Side-chain replacements in an antibody against a polymerase beta domain protein

The starting design was an antibody Fv modelled against a polymerase beta domain protein from the Patescibacteria group, with its heavy chain supplying most of the interface.

Target: MTKSDSLIKSLVAKITDYKPEKVIVFGSLVKGTWSKDSDIDLAIIKKTNQPFYRRAADVRKMLRSRIPLDVFVFTPKEYEEAKKTNELVAEIDRTGRIVYGSAS

Starting design: VH: QVQLQQPGAELVRPGASVKLSCKASGYTSNLDSVNWFKQRPDQGLEWIGRILYFKGRKHYNQKFKDKAILTVDRSSSTAYMQLSSLTSEDSAVYYCTRPTLFGIPLIDLPYWGQGTSVTVSS VL: DVVMTQTPLSLPVSLGDQASISCRSSQTLLNDYGEILLHWYLQKPGQSPKLLIYKASNRASGVPDRFSGSGSGTDFTLKISRVEAEDLGVYFCSQSKGTPITFGGGTKLEIK

A model of the two together, with the target as the first chain:
Amino acid sequence: MTKSDSLIKSLVAKITDYKPEKVIVFGSLVKGTWSKDSDIDLAIIKKTNQPFYRRAADVRKMLRSRIPLDVFVFTPKEYEEAKKTNELVAEIDRTGRIVYGSAS
Amino acid sequence: QVQLQQPGAELVRPGASVKLSCKASGYTSNLDSVNWFKQRPDQGLEWIGRILYFKGRKHYNQKFKDKAILTVDRSSSTAYMQLSSLTSEDSAVYYCTRPTLFGIPLIDLPYWGQGTSVTVSS
Amino acid sequence: DVVMTQTPLSLPVSLGDQASISCRSSQTLLNDYGEILLHWYLQKPGQSPKLLIYKASNRASGVPDRFSGSGSGTDFTLKISRVEAEDLGVYFCSQSKGTPITFGGGTKLEIK
């Protein structure tokens, strides 16, 4: 098990109390170019009534990661719409690794 | 509500460079991008390129790749476009634009700055 | 590049008339998700362009229902059912499927 796989498992273990539908890792961690200077890039699918701009802060507090996190939290409906039109979300959907929840 | 603020006018000399700013006054995120357009009088709009706040990823129209440099400063919610080696052909209005926020199609461009009029004059 | 061809270049109308503007693309604007990446803008004198219609037929927020868009594939139409004075200006179609993003040459809507 690589150091990145152990790190991902640790993050997933902490995030289960948030009760996400799905957690996707993307960026350098998936491409095998991750280094100690890299962020960890997470996309989280979660049913919520929270405004988009507040969701990431709750996740960051829960994870308390020492490594910088780029966290995006989408509702299922938001994710399905965004992957059709947003170039970053489309990339996440094509190349990201699902680390929690079922593949769709 | 997002508003994009651009300086109204820039007067510059031929051969110089100018750095145009585009400041957002609302919510921004790494999902956002800023597109830049050129419009000369009585002419259509030309897309110069776009830049994503996410890691500053850039996409240029090949016509402008040696003319324009796009950057972002997420901490100030400001996008920049530097134009170099200015000639009279660069005299135009330059617009920054931003797609709708996440959850609405981001391929349409509902938010436009008021434009910066660049005049290249000796 | 995707070429966008608008007709007519100038459209003189009387207030209350119906107006119709055509836009044709050199390639299909339908993407793999079934979205039509064709948009309409109005630029009034001295102002920046303003989004009217996105994805061929969807009115942007605050756009009156007298504006409607239609079409598919490569042929698109913007209609104004009853022209009002505030509708005057230059209309552009735009595609965002291909890179670079490209615009039609514009249609000037003006009073006879």

Numbering is sequential along each chain. Heavy-chain Leu31, Phe54 and Phe102 lay across a hydrophobic surface that included target Phe52, Phe72, Phe74 and Leu88. Heavy-chain Arg50, Lys55 and Arg57 paired with target Glu87, Asp41 and Glu91, respectively, while light-chain Tyr33 rested on target Lys84.

All structures were computed, and every outcome came from comparing predicted interfaces rather than from measurement. Each trial modified the best design so far, called the template.

Trial 1. With heavy-chain F102L and L106P adopted, the binder was predicted to bind about as before. Leu102, in CDR-H3, kept the ring's contacts with target Phe52, Phe74 and Glu78 but lost Ala82, while Pro106 added target Thr85 to Asn86. A smaller hydrophobic residue apparently covered enough of this surface. Neither replacement was kept.

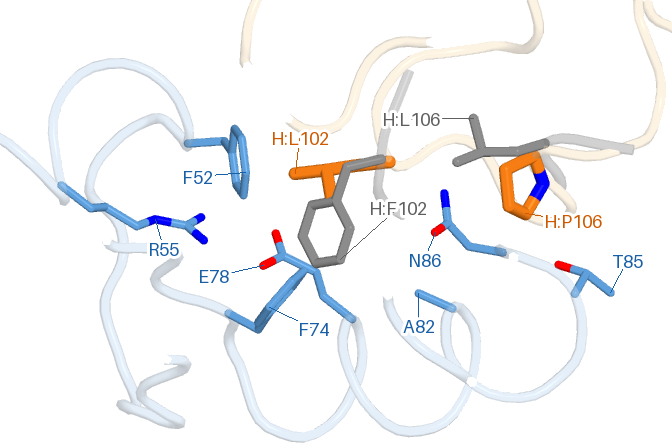
Heavy-chain F102L and L106P are shown near target Phe52, Phe74 and Thr85, with old side chains gray, new ones orange and target residues blue. In every panel, a dashed line is a polar contact in that particular model; the text counts only contacts that most of the models share.

Trial 2. When the binder took on heavy-chain R57H, its predicted engagement was impaired. Arg57, in CDR-H2, had formed a salt bridge with target Glu91, despite lying near the like-charged target Lys31. The shorter, mostly neutral histidine made no lasting contact, suggesting that the bridge outweighed the repulsion. Arginine stayed.

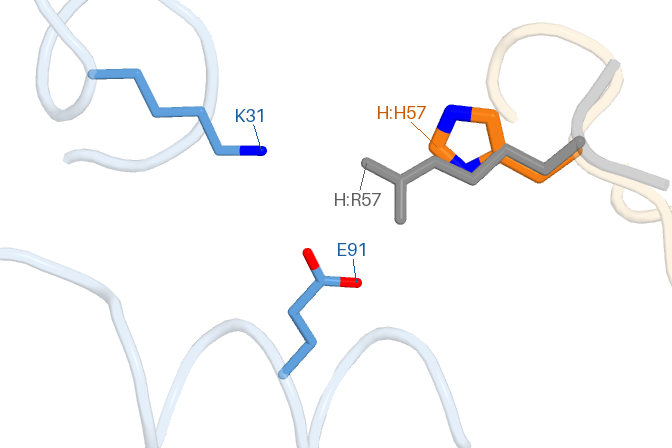
Heavy-chain R57H is shown with target Lys31 and Glu91.

Trial 3. The heavy-chain L31K variant was predicted to bind far less favorably than the template. Leu31, in CDR-H1, had nestled among target Phe52, Phe72, Phe74 and Leu88, its backbone hydrogen-bonded to Asn86. The lysine variant could not be placed reliably, plausibly because burying a charge among these residues is costly. Leucine stayed.

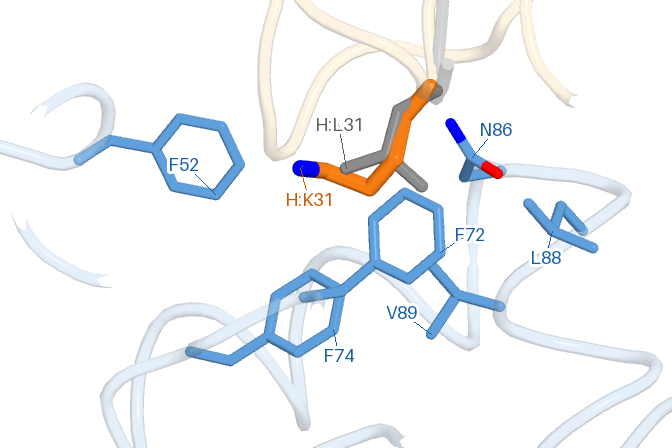
Heavy-chain L31K is shown with target Phe52, Phe72, Phe74 and Leu88.

Trial 4. Once heavy-chain N30L, G56S and L106P were adopted, the binder was predicted to bind more tightly. Leu30 met target Phe72 as asparagine had, but with a nonpolar side chain better suited to the ring. Position 56 remained out of contact, and Pro106 traded target Asn86 for Thr85. Light-chain Tyr33 and Glu35 gained contacts with target Lys83 and Lys84, respectively. Credit could not be divided, and all three replacements entered the template.

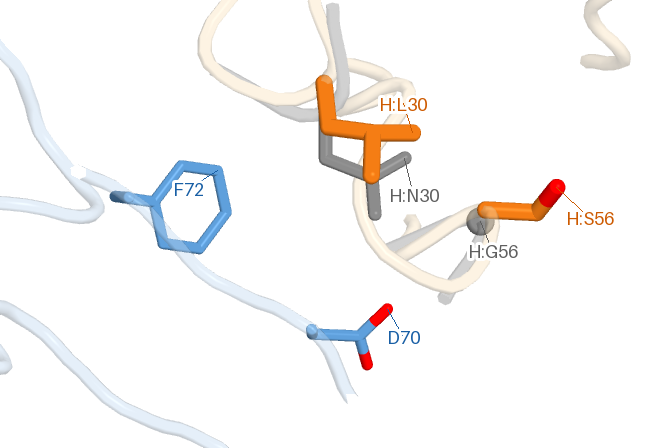
Heavy-chain N30L and G56S are shown with target Asp70 and Phe72.

Trial 5. With heavy-chain D108E, modelled engagement was essentially preserved. Both acids only grazed target Thr85, so lengthening this CDR-H3 side chain seemed to offer nothing new. The template was unchanged.

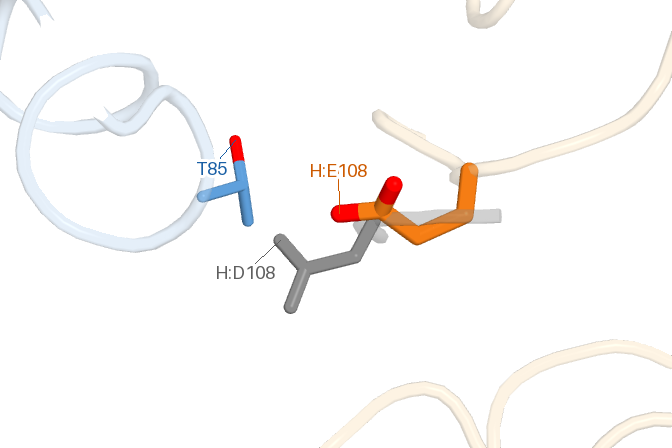
Heavy-chain D108E is shown with target Thr85.

Trial 6. The variant carrying heavy-chain Y27F and F54L was expected to bind far less favorably than the template. Tyr27 had leaned on target Tyr53, and Phe54 had spanned target Phe26, Asp70, Phe72 and Leu88. No dependable binding position emerged. Losing the broad ring at 54 was a plausible cause, though the missing hydroxyl at 27 could have contributed. Both were discarded.

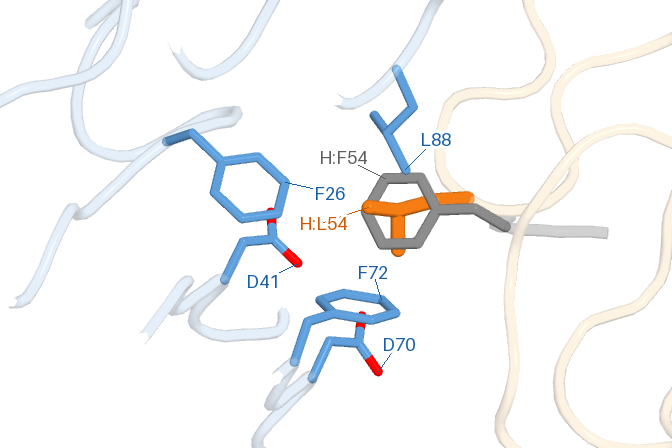
Heavy-chain F54L is shown with target Phe26, Asp70, Phe72 and Leu88.

Trial 7. After heavy-chain R50Y and F102I and light-chain Y33R, predicted binding was much looser. Tyr50 reduced the salt bridge with target Glu87 to a hydrogen bond. Ile102 lost target Phe52, Phe74 and Ala82 and only brushed Glu78; since leucine had fitted there, branching near the backbone may have been awkward. Arg33 gave up tyrosine's packing on target Lys83 and Lys84 and its hydrogen bond to Asp93, bringing positive charge near lysines. Any of these could have mattered, and none was kept.

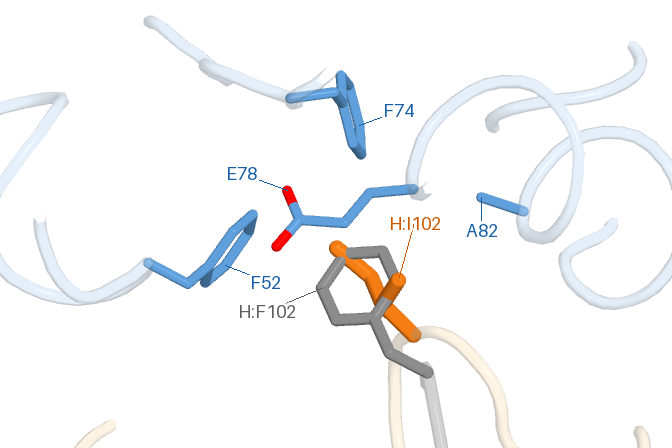
Heavy-chain F102I is shown with target Phe52, Phe74, Glu78 and Ala82.

Trial 8. When the binder took on heavy-chain L31M, its expected engagement was about the same. Methionine held target Phe52, Phe72 and Phe74 but lost Leu88 and the backbone bond to Asn86. Heavy-chain Leu30 gained target Asp70, and heavy-chain Lys55 paired with target Asp39. Unlike lysine, a flexible nonpolar side chain seemed acceptable here. The template kept leucine.

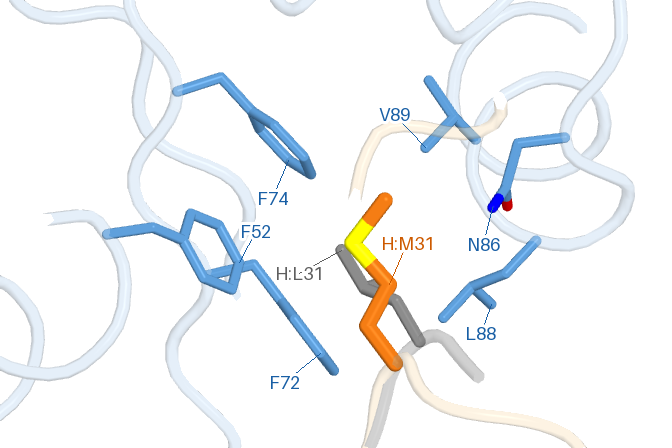
Heavy-chain L31M is shown with target Phe52, Phe72, Phe74 and Leu88.

Trial 9. The variant with heavy-chain F54L and R57Q was computed to bind far less favorably than the template. The pair removed the ring covering target Phe26 and Phe72 and the charge that met target Glu91, and the complex could not be modelled with confidence. Both variants containing Leu54 had now behaved this way, which implicated it without isolating it. Neither replacement was retained.

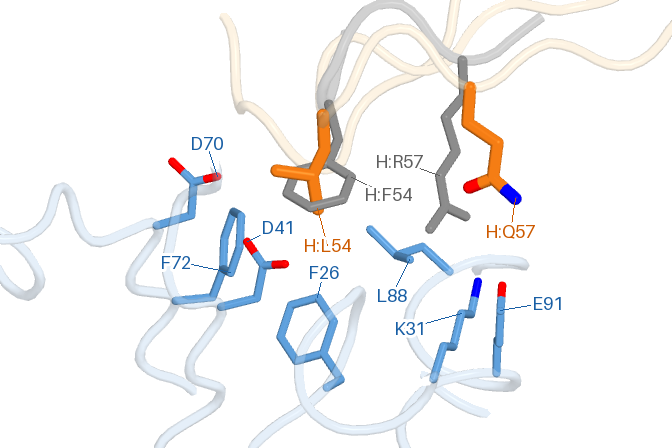
Heavy-chain F54L and R57Q are shown with target Phe26, Phe72 and Glu91.

Trial 10. With heavy-chain L31T and H59Q adopted, the binder was predicted to bind more loosely. Thr31 kept target Phe72 and the backbone bond to Asn86 but lost Phe52, Phe74 and Leu88, probably being too small to fill the site. Gln59 merely skimmed target Glu87, which histidine had hydrogen-bonded. Either loss could have been responsible, and the template stood.

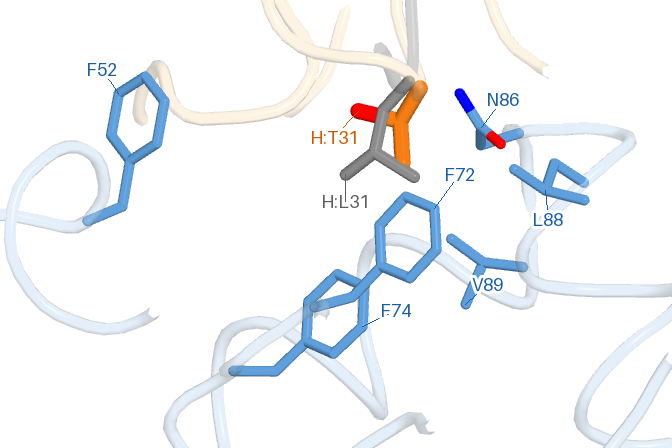
Heavy-chain L31T is shown with target Phe52, Phe72, Phe74 and Leu88.

Trial 11. When the binder took on heavy-chain L52Y and Y53P, its predicted engagement was enhanced. Leu52 had touched only target Leu88, whereas Tyr52 also packed against target Glu87 and hydrogen-bonded to it. Position 53 made no lasting contact either way, though proline may have stiffened CDR-H2. Contacts shifted elsewhere, with heavy-chain Arg74 gaining a salt bridge to target Asp70 and heavy-chain Leu31 losing target Phe74. The pair entered the template, their separate contributions unknown.

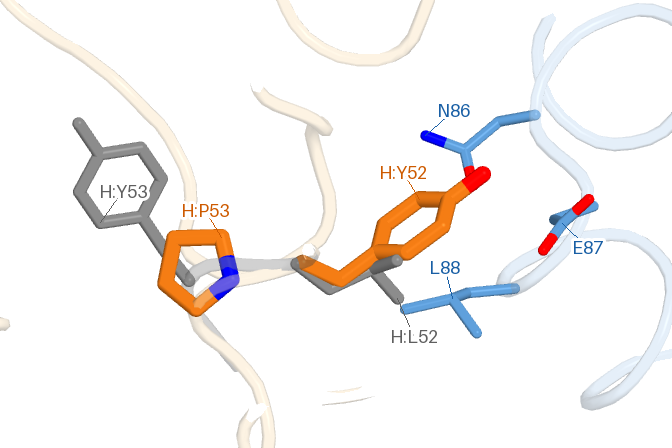
Heavy-chain L52Y and Y53P are shown with target Asn86, Glu87 and Leu88.

Trial 12. The light-chain E35I variant was predicted to bind more favorably than the template. Glu35, in CDR-L1, had by then scarcely reached target Lys84, while isoleucine packed against both Lys84 and Thr85. The nonpolar parts of those residues apparently offered more than the lysine's charge did. Heavy-chain Leu101 also exchanged target Phe52 for Phe74 and Asn86. This replacement was carried forward.

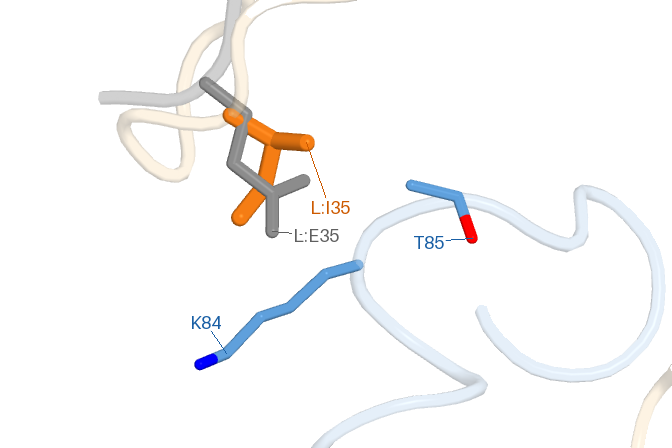
Light-chain E35I is shown with target Lys84 and Thr85.

Trial 13. Once heavy-chain L31E and P106S were adopted, predicted binding was much looser. Glu31 hardly touched target Phe72 and lost Leu88 and the bond to Asn86, while Ser106 lost the contact proline had by then made with target Glu81. The binder shifted, and heavy-chain Tyr27 and Leu30 left target Phe52 and Phe72. This echoed the difficulty with a charge at 31, although serine may have shared the blame. Both were dropped.

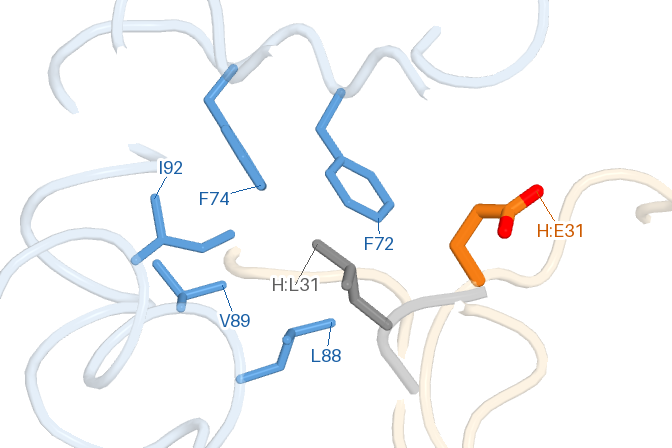
Heavy-chain L31E is shown with target Phe72, Phe74 and Leu88.

Trial 14. With heavy-chain Y52H and light-chain Y33W, modelled engagement was greatly impaired. His52 hydrogen-bonded to target Glu87 but lost tyrosine's packing on Glu87 and Leu88. Trp33 added target Lys83 to Lys84, while heavy-chain Leu101 and Ile104 lost contacts. A hydrogen bond at 52 may have been no substitute for packing, though tryptophan's bulk could also have interfered. Both tyrosines stayed.

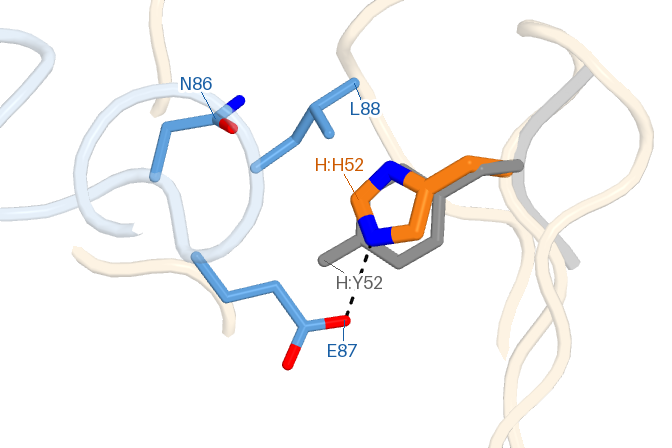
Heavy-chain Y52H is shown with target Asn86, Glu87 and Leu88.

Trial 15. The heavy-chain T28I variant was expected to bind less favorably than the template. Thr28, in CDR-H1, had only grazed target Phe52, and isoleucine made no lasting contact. CDR-H3 contacts were reshuffled, with both gains and losses, leaving no clear explanation. Threonine stayed.

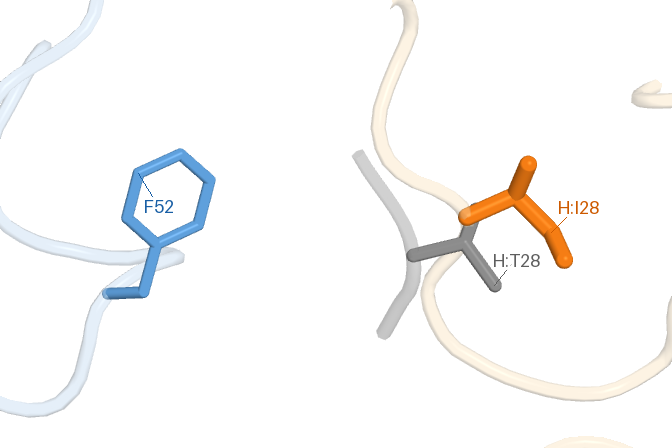
Heavy-chain T28I is shown with target Phe52.

The best design came from trial 12 and carried heavy-chain N30L, L52Y, Y53P, G56S and L106P with light-chain E35I. Its interface was modelled with confidence, and it was predicted to bind far better than the starting design.

Final design: VH: QVQLQQPGAELVRPGASVKLSCKASGYTSLLDSVNWFKQRPDQGLEWIGRIYPFKSRKHYNQKFKDKAILTVDRSSSTAYMQLSSLTSEDSAVYYCTRPTLFGIPPIDLPYWGQGTSVTVSS VL: DVVMTQTPLSLPVSLGDQASISCRSSQTLLNDYGIILLHWYLQKPGQSPKLLIYKASNRASGVPDRFSGSGSGTDFTLKISRVEAEDLGVYFCSQSKGTPITFGGGTKLEIK

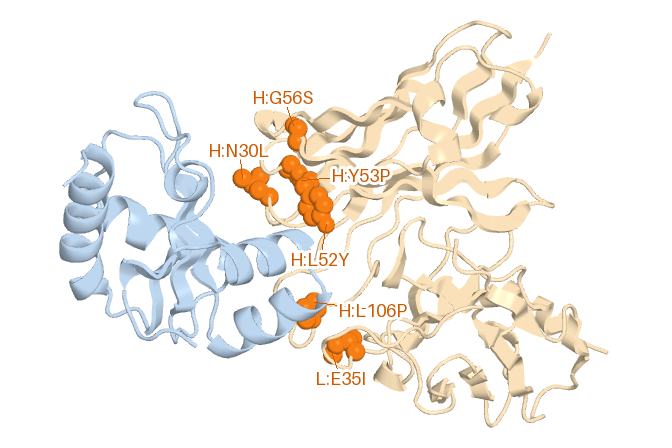
The final complex is shown with the target pale blue, the binder pale orange and side chains that differ from the start as orange spheres.

The predictions favored nonpolar cover for the target's hydrophobic face: leucine or methionine at heavy-chain 31, phenylalanine or leucine at 102 and, with less direct support, leucine at 30 and phenylalanine at 54. Around the acidic rim, they favored heavy-chain Arg57 opposite target Glu91 and, in combined trials, heavy-chain Arg50, Tyr52 and His59 around target Glu87. At target Lys84 and Thr85, light-chain isoleucine at 35 was preferred to glutamate, alongside Tyr33. The choices to avoid were a charge at heavy-chain 31, histidine at 57, isoleucine at 28 and, more tentatively, threonine at 31 or smaller side chains in place of Tyr52 and Phe54.